Student: The target is a bacterial protein, transcription regulator PadR N-terminal domain-containing protein, possibly just one domain of it: MTQRHGFIGEFEQMVLLAVLQLGTAAYGPDISDELEQKANRRVSRGALYSSLDRLKHKGFLRWEIEGATSERGGHPKRRFEVTPAGLKALRAAHQALANLTAGLEEVLG

The starting antibody Fv, numbered sequentially along its heavy (H:) and light (L:) chains, is: VH: EVQLVESGGGLVQPGGSLRLSCAASGFDLLDYYIHWVRQAPGKGLEWVAYILAIVNKTSYADSVKGRFTISADTSKNTAYLQMNSLRAEDTAVYYCARTSVSRPSGPDYWGQGTLVTVSS VL: DIQMTQSPSSLSASVGDRVTITCRASQSIGNALAWYQQKPGKAPKLLIYSASKLYSGVPSRFSGSRSGTDFTLTISSLQPEDFATYYCQQQHGRPNRLTFGQGTKVEIK

In silico complex, binder last:
Amino acid sequence: MTQRHGFIGEFEQMVLLAVLQLGTAAYGPDISDELEQKANRRVSRGALYSSLDRLKHKGFLRWEIEGATSERGGHPKRRFEVTPAGLKALRAAHQALANLTAGLEEVLG
Amino acid sequence: EVQLVESGGGLVQPGGSLRLSCAASGFDLLDYYIHWVRQAPGKGLEWVAYILAIVNKTSYADSVKGRFTISADTSKNTAYLQMNSLRAEDTAVYYCARTSVSRPSGPDYWGQGTLVTVSS
Amino acid sequence: DIQMTQSPSSLSASVGDRVTITCRASQSIGNALAWYQQKPGKAPKLLIYSASKLYSGVPSRFSGSRSGTDFTLTISSLQPEDFATYYCQQQHGRPNRLTFGQGTKVEIK
């Protein structure tokens, strides 16, 4: 029997990378901004949170709720983190792409 | 067994350069932030820089920005700190330390440190 | 940058005493705070991460808590091996920069 896990789509990879870029500051609005700034990808709030939920369901992402009482006038927010499984999946995708792009540096830049 | 081994410290004159190495074993450097943290004699801990090699993200303390460069060679599982334009106030024991990408609240393992002395 | 104000700078205590050390963050850092123990000539050791979670192998007499931007390390019954310097540390937000408290030296009375 073949185990098939760890595969992630292109947008899901970008979301995980954005969370890694943000480190301990990975909140929904910040993830959205990172995707726009670094990947030129505008994403509706609904589409982003749907992807975050799918990534959590796959075991690649998790979050902690940070309460409003820790901030003046703030609301509870989710701080996102990449799981060990998510990191493994992302590294596998990166390696596959690196293997396929080997020798193509002149074409791809 | 997790290990972080710093090397490359020594005596150097002001304005000089040194390159520190942090050789990691027992874990994959790509799964961790690698930090440099220094401690001047008799003083507290001061964070210097980190690298997150998987996305090639770096960050520096203002006191070293423009003079120090952190890098990693993932094929050797080793991080480096290139220190240029050294000043007397850079005299310290330099530790490397790791923080899990999955639990990024702070370093969970530290090396033994390497002494850098900047003196004329 | 986020400033960490640690207090006291030193204290004297006897074996068996309850010891409390505090850190205050200059702005909200959620639970992104760790506590370290350092003995002379040695590297720091992680005690508490995520404000209140005990690191593997750390004795249960150590505990951490948060109230807003105020963080507390408590040693419920001080042991001879607990005489050391303690540091708090944060890694939060953009940019992802670490800041240490000034340290608290716990000395034998």

Tutor: All structures here, and all verdicts on whether a substitution helps, harms or preserves binding, are computed rather than measured.

Student: What happens with isoleucine in place of H:Val55 in CDR-H2, together with lysine in place of L:His92 in CDR-L3?

Tutor: This candidate ranks better than the start and becomes the reference, the design that new substitutions are made on and compared with. H:Ile55 rests against target Leu20 and Gln21, as valine did. L:Lys92 keeps histidine's hydrogen bond to target Tyr27, packs against that residue and adds a salt bridge to target Glu66. Meanwhile, H:Leu52 and H:Ile54 lose contact with target Leu20, and L:Asn96 loses its hydrogen bond to the backbone of target Leu22. The new charge pair is a plausible benefit, but neither substitution can be credited separately.

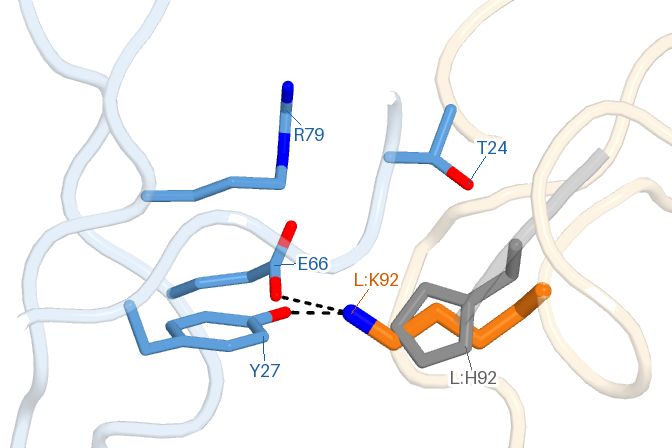
Lysine in place of L:His92 near target Tyr27, Glu66 and Arg79, with the old side chain gray, the new one orange and target residues blue. Here and below, any dashes link polar atoms that lie close in one sampled model; the text counts only contacts that most of the models share.

Student: What about lysine in place of H:Val101, in CDR-H3?

Tutor: It ranks far worse, so valine stays. Valine lies against Leu87 on a target helix, whereas the lysine variant cannot be placed reliably on the target. A long, charged side chain probably suits this hydrophobic spot poorly, since burying a charge means stripping away its water.

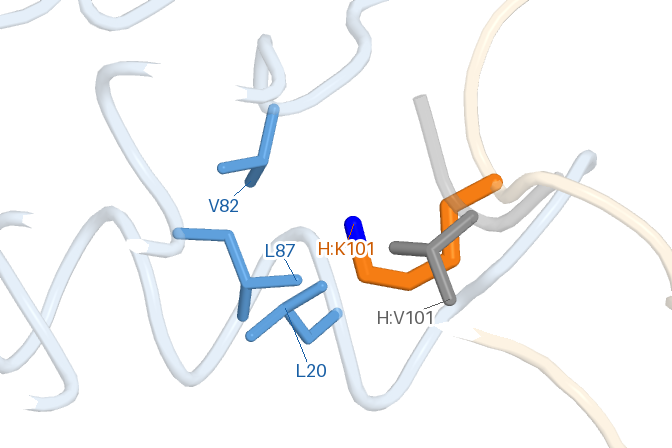
Lysine in place of H:Val101, with target Leu20, Val82 and Leu87.

Student: And glutamate in place of H:Pro104, in the same loop?

Tutor: That comes out behind in the prediction. In the reference, proline touches target Thr24 and Glu81. Glutamate keeps the Thr24 contact and forms a salt bridge with target Arg79, but also approaches the negatively charged target Glu66. H:Ser102 loses its hydrogen bond to the backbone of target Val82. Repulsion and the loss of proline's rigidity may outweigh the new bridge.

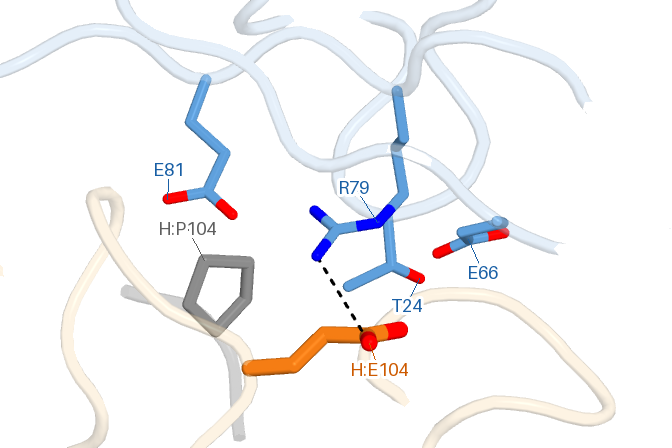
Glutamate in place of H:Pro104, among target Thr24, Glu66, Arg79 and Glu81.

Student: How does leucine in place of H:Ile55 fare?

Tutor: It gives a poorer predicted binder, and isoleucine is kept. Both isomers sit against Leu20 and Gln21 on a target helix. The candidate even gains hydrogen bonds, from H:Tyr33 to the Leu20 backbone and from H:Lys57 to Gln21, so the contacts do not explain the drop.

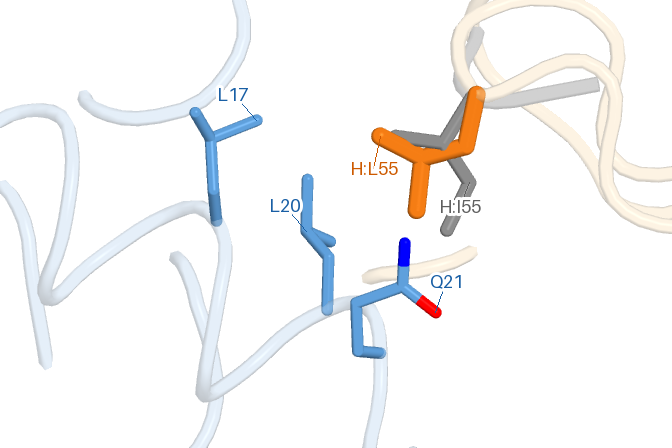
Leucine in place of H:Ile55, beside target Leu17, Leu20 and Gln21.

Student: What does arginine in place of H:Ser102 do in CDR-H3?

Tutor: The candidate falls far behind in the prediction and is dropped. Serine fits closely against target Thr83 and Pro84, hydrogen bonds to the backbone of target Val82, and uses its own backbone to bond with target Arg62. With arginine, no dependable model of the complex emerges. It may be too bulky for that space, and it could bring positive charge near Arg62.

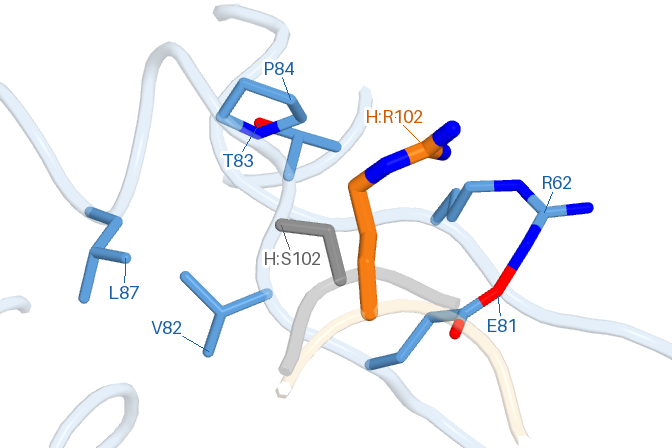
Arginine in place of H:Ser102, with target Arg62, Val82, Thr83 and Pro84.

Student: In CDR-L1, what comes of tyrosine in place of L:Gly30?

Tutor: This is a better predicted binder, and it becomes the reference. Glycine had no lasting contact with the target, while tyrosine lies against target Glu66, Gly67 and Glu71, where a strand runs into a loop. Its broad ring probably fills space that glycine left empty. Elsewhere, H:Arg103 gains a salt bridge to target Glu64, while L:Lys92 comes near the similarly charged target Arg79.

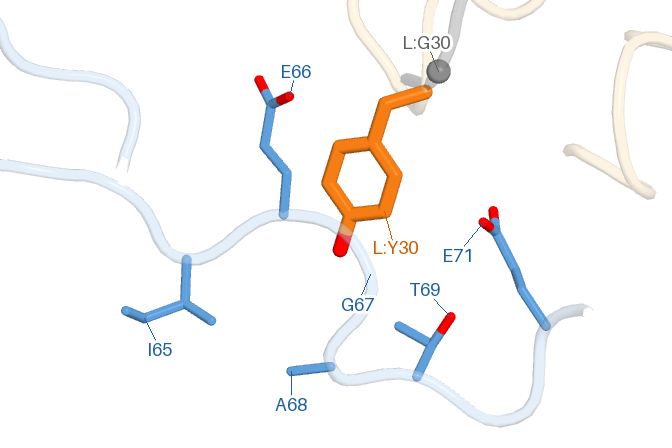
Tyrosine in place of L:Gly30, alongside target Glu66, Gly67 and Glu71.

Student: How about lysine in place of H:Pro104?

Tutor: It ranks worse, and proline remains. Lysine trades proline's contact with target Thr24 for packing and a salt bridge with target Glu64, but sits near the positive target Arg79. H:Arg103 loses its own bridge to Glu64 and its contact with target Arg62, and H:Ser102 loses its bond to target Val82, although H:Val101 now reaches target Leu20. Since both charges do poorly here, proline's effect on loop shape may matter more than a charge pair.

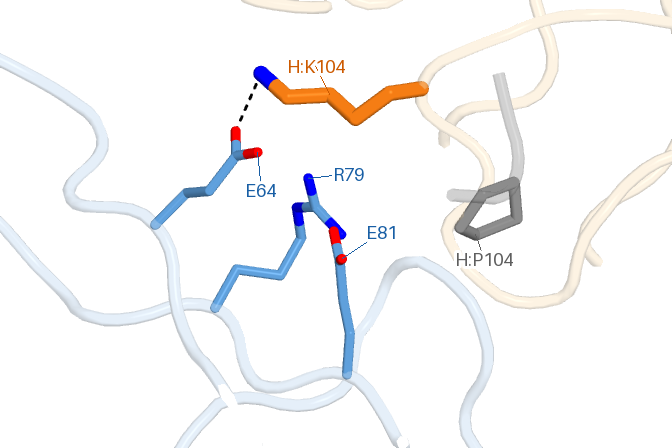
Lysine in place of H:Pro104 near target Glu64, Arg79 and Glu81, with the old binder laid onto the new pose.

Student: What if there is phenylalanine in place of H:Leu30 in CDR-H1, plus leucine in place of H:Ile54 in CDR-H2?

Tutor: The pair comes out behind in the prediction, so neither is kept. Both original residues lean on target Arg91, whose side chain offers a hydrocarbon stretch beneath its charged tip. H:Phe30 maintains that contact, H:Leu54 shifts to target Leu87, and H:Val101 picks up target Leu20. Thinner packing around Arg91 could be the cost, but either substitution might be responsible.

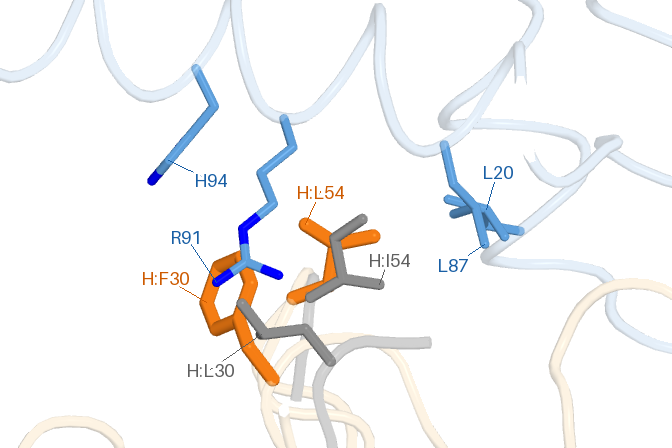
Leucine in place of H:Ile54 and phenylalanine in place of H:Leu30, with target Leu20, Leu87, Arg91 and His94.

Student: And glycine in place of H:Ser100, in CDR-H3?

Tutor: That ranks better and is carried forward as the reference. Neither residue makes a persistent contact with the target. H:Ser102 actually loses its packing against target Pro84, and H:Arg103 its salt bridge to target Glu64, so the contacts leave the gain unexplained. Glycine might allow a more comfortable backbone conformation for the loop.

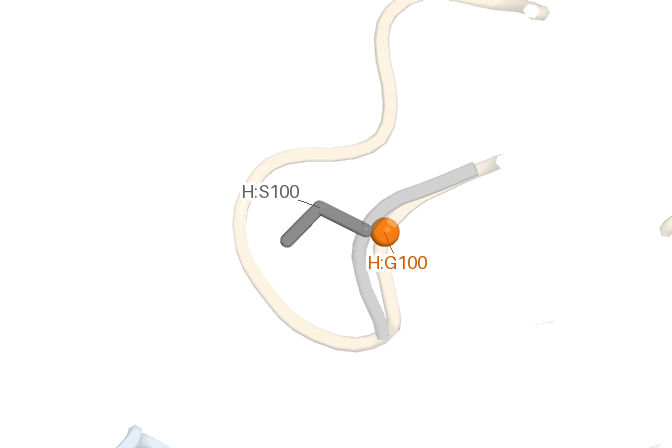
Glycine in place of H:Ser100, with no target residue near enough to be drawn.

Student: What is the effect of tyrosine in place of L:Asn96, in CDR-L3?

Tutor: The result is a poorer predicted binder, so asparagine stays. Asparagine hydrogen bonds to the backbone of target Thr24, and its own backbone bonds to that residue too. Tyrosine merely rests against Thr24, and L:Pro95 loses contact with target Ala25. A new salt bridge from L:Arg94 to target Asp30 apparently does not compensate. This target loop seems to favor a compact hydrogen-bonding partner.

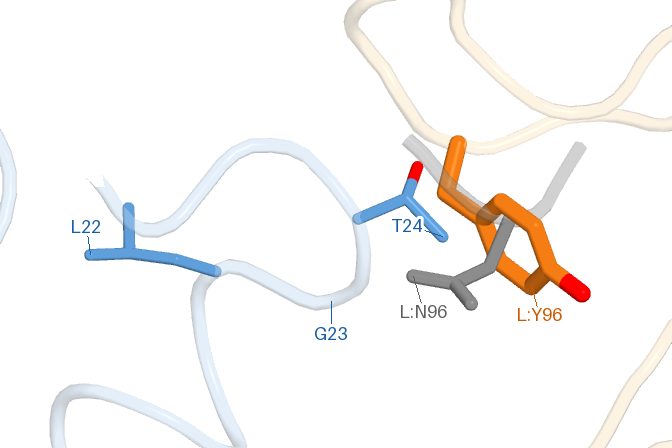
Tyrosine in place of L:Asn96, beside target Leu22, Gly23 and Thr24.

Student: What about tyrosine in place of H:Pro104, combined with glycine in place of L:Asn96?

Tutor: Together they rank far worse and are discarded. Proline and asparagine both engaged target Thr24. Now H:Tyr104 only grazes target Glu64 and Glu81, and L:Gly96 hardly reaches Thr24. Also gone are the contacts of L:Tyr30 with target Gly67 and L:Pro95 with target Ala25, and a salt bridge from framework residue L:Arg66 to target Glu71. Loosening the hold on Thr24 from both chains may unsettle the wider interface, though each substitution's share is unknown.

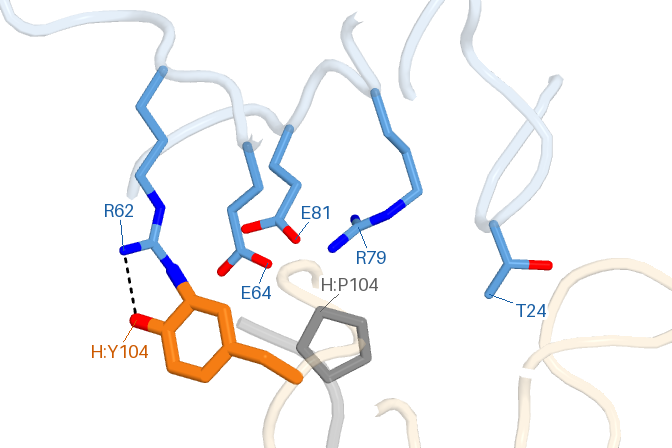
Tyrosine in place of H:Pro104, with target Thr24, Glu64 and Glu81.

Student: How does proline in place of H:Ile54 do alongside leucine in place of L:Tyr30?

Tutor: This is a far poorer predicted binder, and the reference stands. Isoleucine contacted target Arg91, and tyrosine covered target Glu66, Gly67 and Glu71, but the candidate's position on the target is too uncertain to assign contacts. Proline could distort CDR-H2, and leucine lacks tyrosine's flat ring. Either or both may matter.

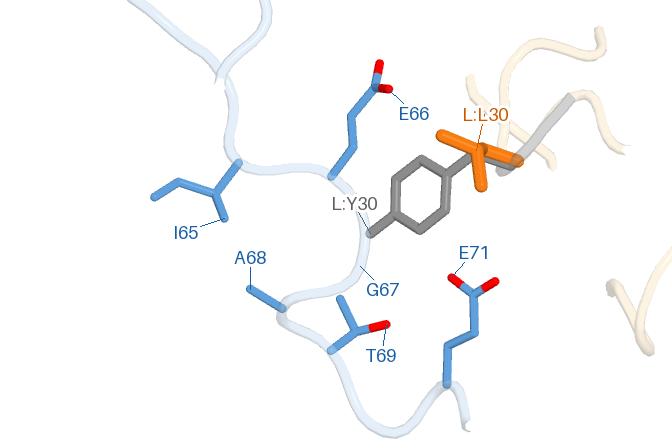
Leucine in place of L:Tyr30 near target Glu66, Gly67 and Glu71, with the variant laid onto the earlier design's pose.

Student: And phenylalanine in place of H:Ile54, on its own?

Tutor: It ranks about the same, so isoleucine is retained. The ring keeps the contact with target Arg91 and extends to target Leu20, Leu87, Leu90 and His94. H:Lys57 gains hydrogen bonds to the backbone of target Leu20 and Gln21, but H:Val101 loses its contact with Leu87. The ring may partly take over surface that was already covered, a reminder that more contacts need not improve predicted binding.

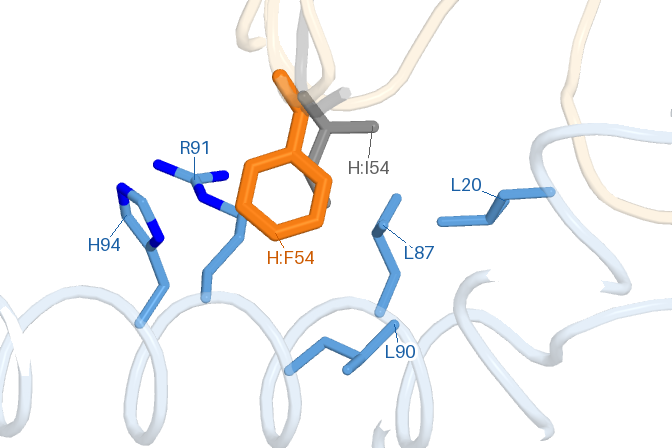
Phenylalanine in place of H:Ile54, among target Leu20, Leu87, Leu90, Arg91 and His94.

Student: What follows from glutamine in place of H:Leu30?

Tutor: It comes out far behind in the prediction and is not kept. Leucine lay against target Arg91, while the glutamine variant yields no trustworthy bound arrangement. The two side chains are broadly similar in size, which suggests that hydrophobic character matters here.

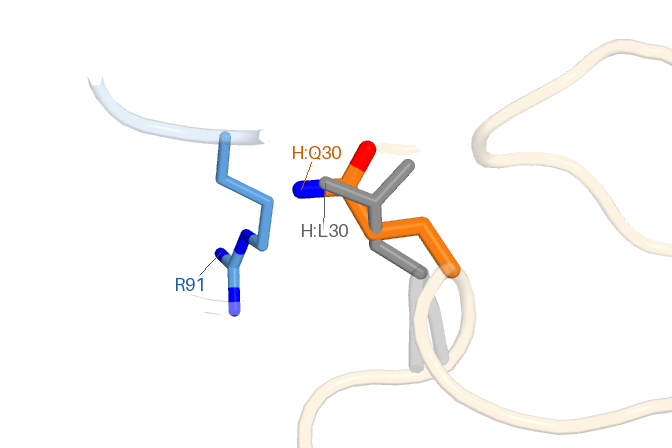
Glutamine in place of H:Leu30 beside target Arg91, with the variant superimposed on the earlier design's pose.

Student: How does methionine in place of H:Ile54 compare?

Tutor: It ranks far worse, leaving the reference unchanged. Isoleucine packed against target Arg91, but with methionine the complex cannot be modelled with confidence. Hydrophobicity alone seems insufficient. Perhaps branched isoleucine and aromatic phenylalanine offer firmer shapes than flexible methionine, though there are no contacts to confirm it.

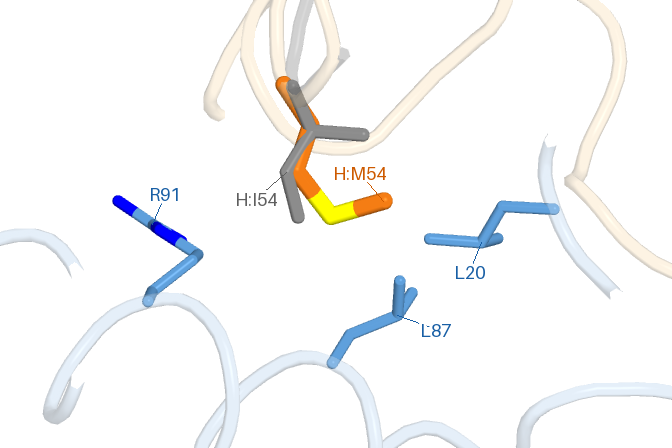
Methionine in place of H:Ile54 near target Leu20, Leu87 and Arg91, with the variant overlaid on the earlier design's pose.

Student: What about asparagine in place of H:Asp28, in CDR-H1?

Tutor: The prediction puts it about level with the reference, and aspartate stays. Aspartate forms a salt bridge with target Arg91, which neutral asparagine only brushes. That bridge appears dispensable, possibly because H:Asp31 also pairs with Arg91.

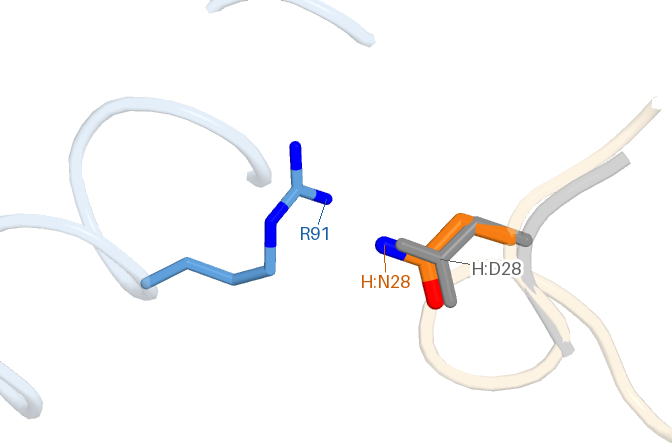
Asparagine in place of H:Asp28, next to target Arg91.

Student: And serine in place of H:Lys57, in CDR-H2?

Tutor: That makes a far poorer predicted binder, so lysine is kept. Lysine lies along target Gln21, which the short serine scarcely reaches. The light chain changes too: L:Tyr30 loses target Gly67, and L:Arg66 loses its bridge to target Glu71. L:Arg94 gains a bridge to target Glu34 and L:Lys92 is no longer near target Arg79, but these do not make up the difference. Lysine's reach may help set the orientation of the whole Fv.

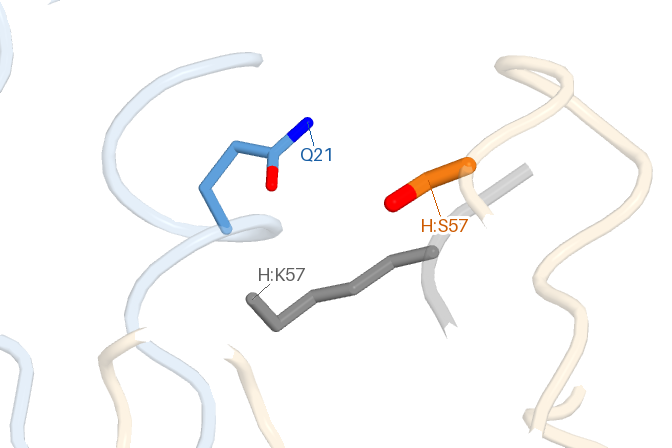
Serine in place of H:Lys57, beside target Gln21.

Student: What happens with isoleucine in place of H:Pro104 and asparagine in place of L:Tyr30?

Tutor: The candidate ranks far worse, and neither substitution is adopted. H:Ile104 keeps proline's contact with target Thr24 and adds target Arg79. L:Asn30 hydrogen bonds to target Glu66 but gives up tyrosine's packing across target Glu66, Gly67 and Glu71. Losing the aromatic surface and losing proline's constraint are both plausible costs, which this pair cannot separate.

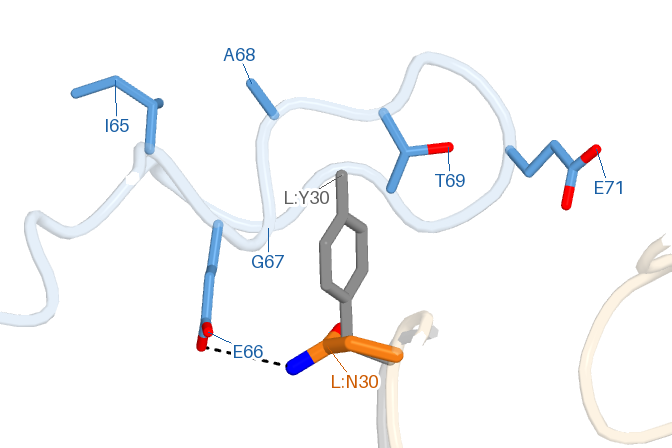
Asparagine in place of L:Tyr30, with target Glu66, Gly67 and Glu71.

Student: Which design is best overall?

Tutor: The current reference, which ranks far better than the start. It carries isoleucine in place of H:Val55, glycine in place of H:Ser100, tyrosine in place of L:Gly30 and lysine in place of L:His92. Its interface is predicted with confidence, and its sequence is: VH: EVQLVESGGGLVQPGGSLRLSCAASGFDLLDYYIHWVRQAPGKGLEWVAYILAIINKTSYADSVKGRFTISADTSKNTAYLQMNSLRAEDTAVYYCARTGVSRPSGPDYWGQGTLVTVSS VL: DIQMTQSPSSLSASVGDRVTITCRASQSIYNALAWYQQKPGKAPKLLIYSASKLYSGVPSRFSGSRSGTDFTLTISSLQPEDFATYYCQQQKGRPNRLTFGQGTKVEIK

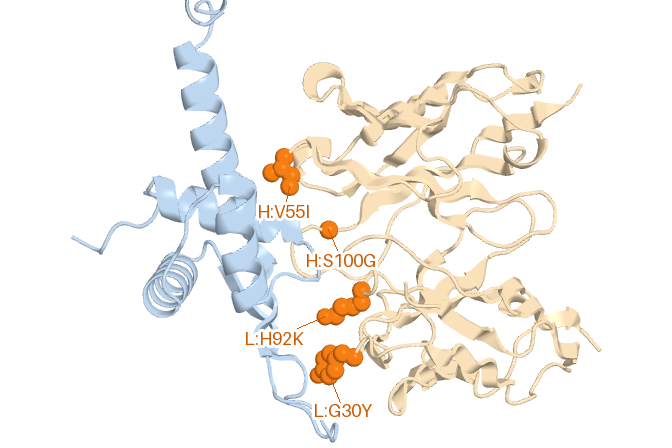
The whole final complex, with the target pale blue, the binder pale orange and the side chains that differ from the start as orange spheres.

Student: So what does this target want from a binder?

Tutor: On the target's helices, the predictions favor well-shaped hydrophobic side chains: H:Leu30 and H:Ile54 against target Arg91, H:Ile55 against target Leu20 and Gln21, and H:Val101 against target Leu20 and Leu87. Phenylalanine is tolerated at H:54. The long H:Lys57 is preferred beside Gln21, while H:Asp28 and H:Asp31 pair with Arg91, the former's charge apparently being optional.

Along the target's strands and loops, they favor aromatic L:Tyr30 over target Glu66, Gly67 and Glu71, with rigid H:Pro104 and hydrogen-bonding L:Asn96 holding target Thr24. L:Lys92 complements target Tyr27 and Glu66, though its gain was seen only together with H:Ile55. Within CDR-H3, they favor glycine at H:100 and the small serine at H:102.

The predictions argue against lysine at H:101, arginine at H:102, either charge at H:104, glutamine at H:30, serine at H:57 and tyrosine at L:96. Even mild-looking choices, such as methionine at H:54 or leucine at H:55, lower predicted binding, so the shape of a side chain appears to count as well as its chemistry.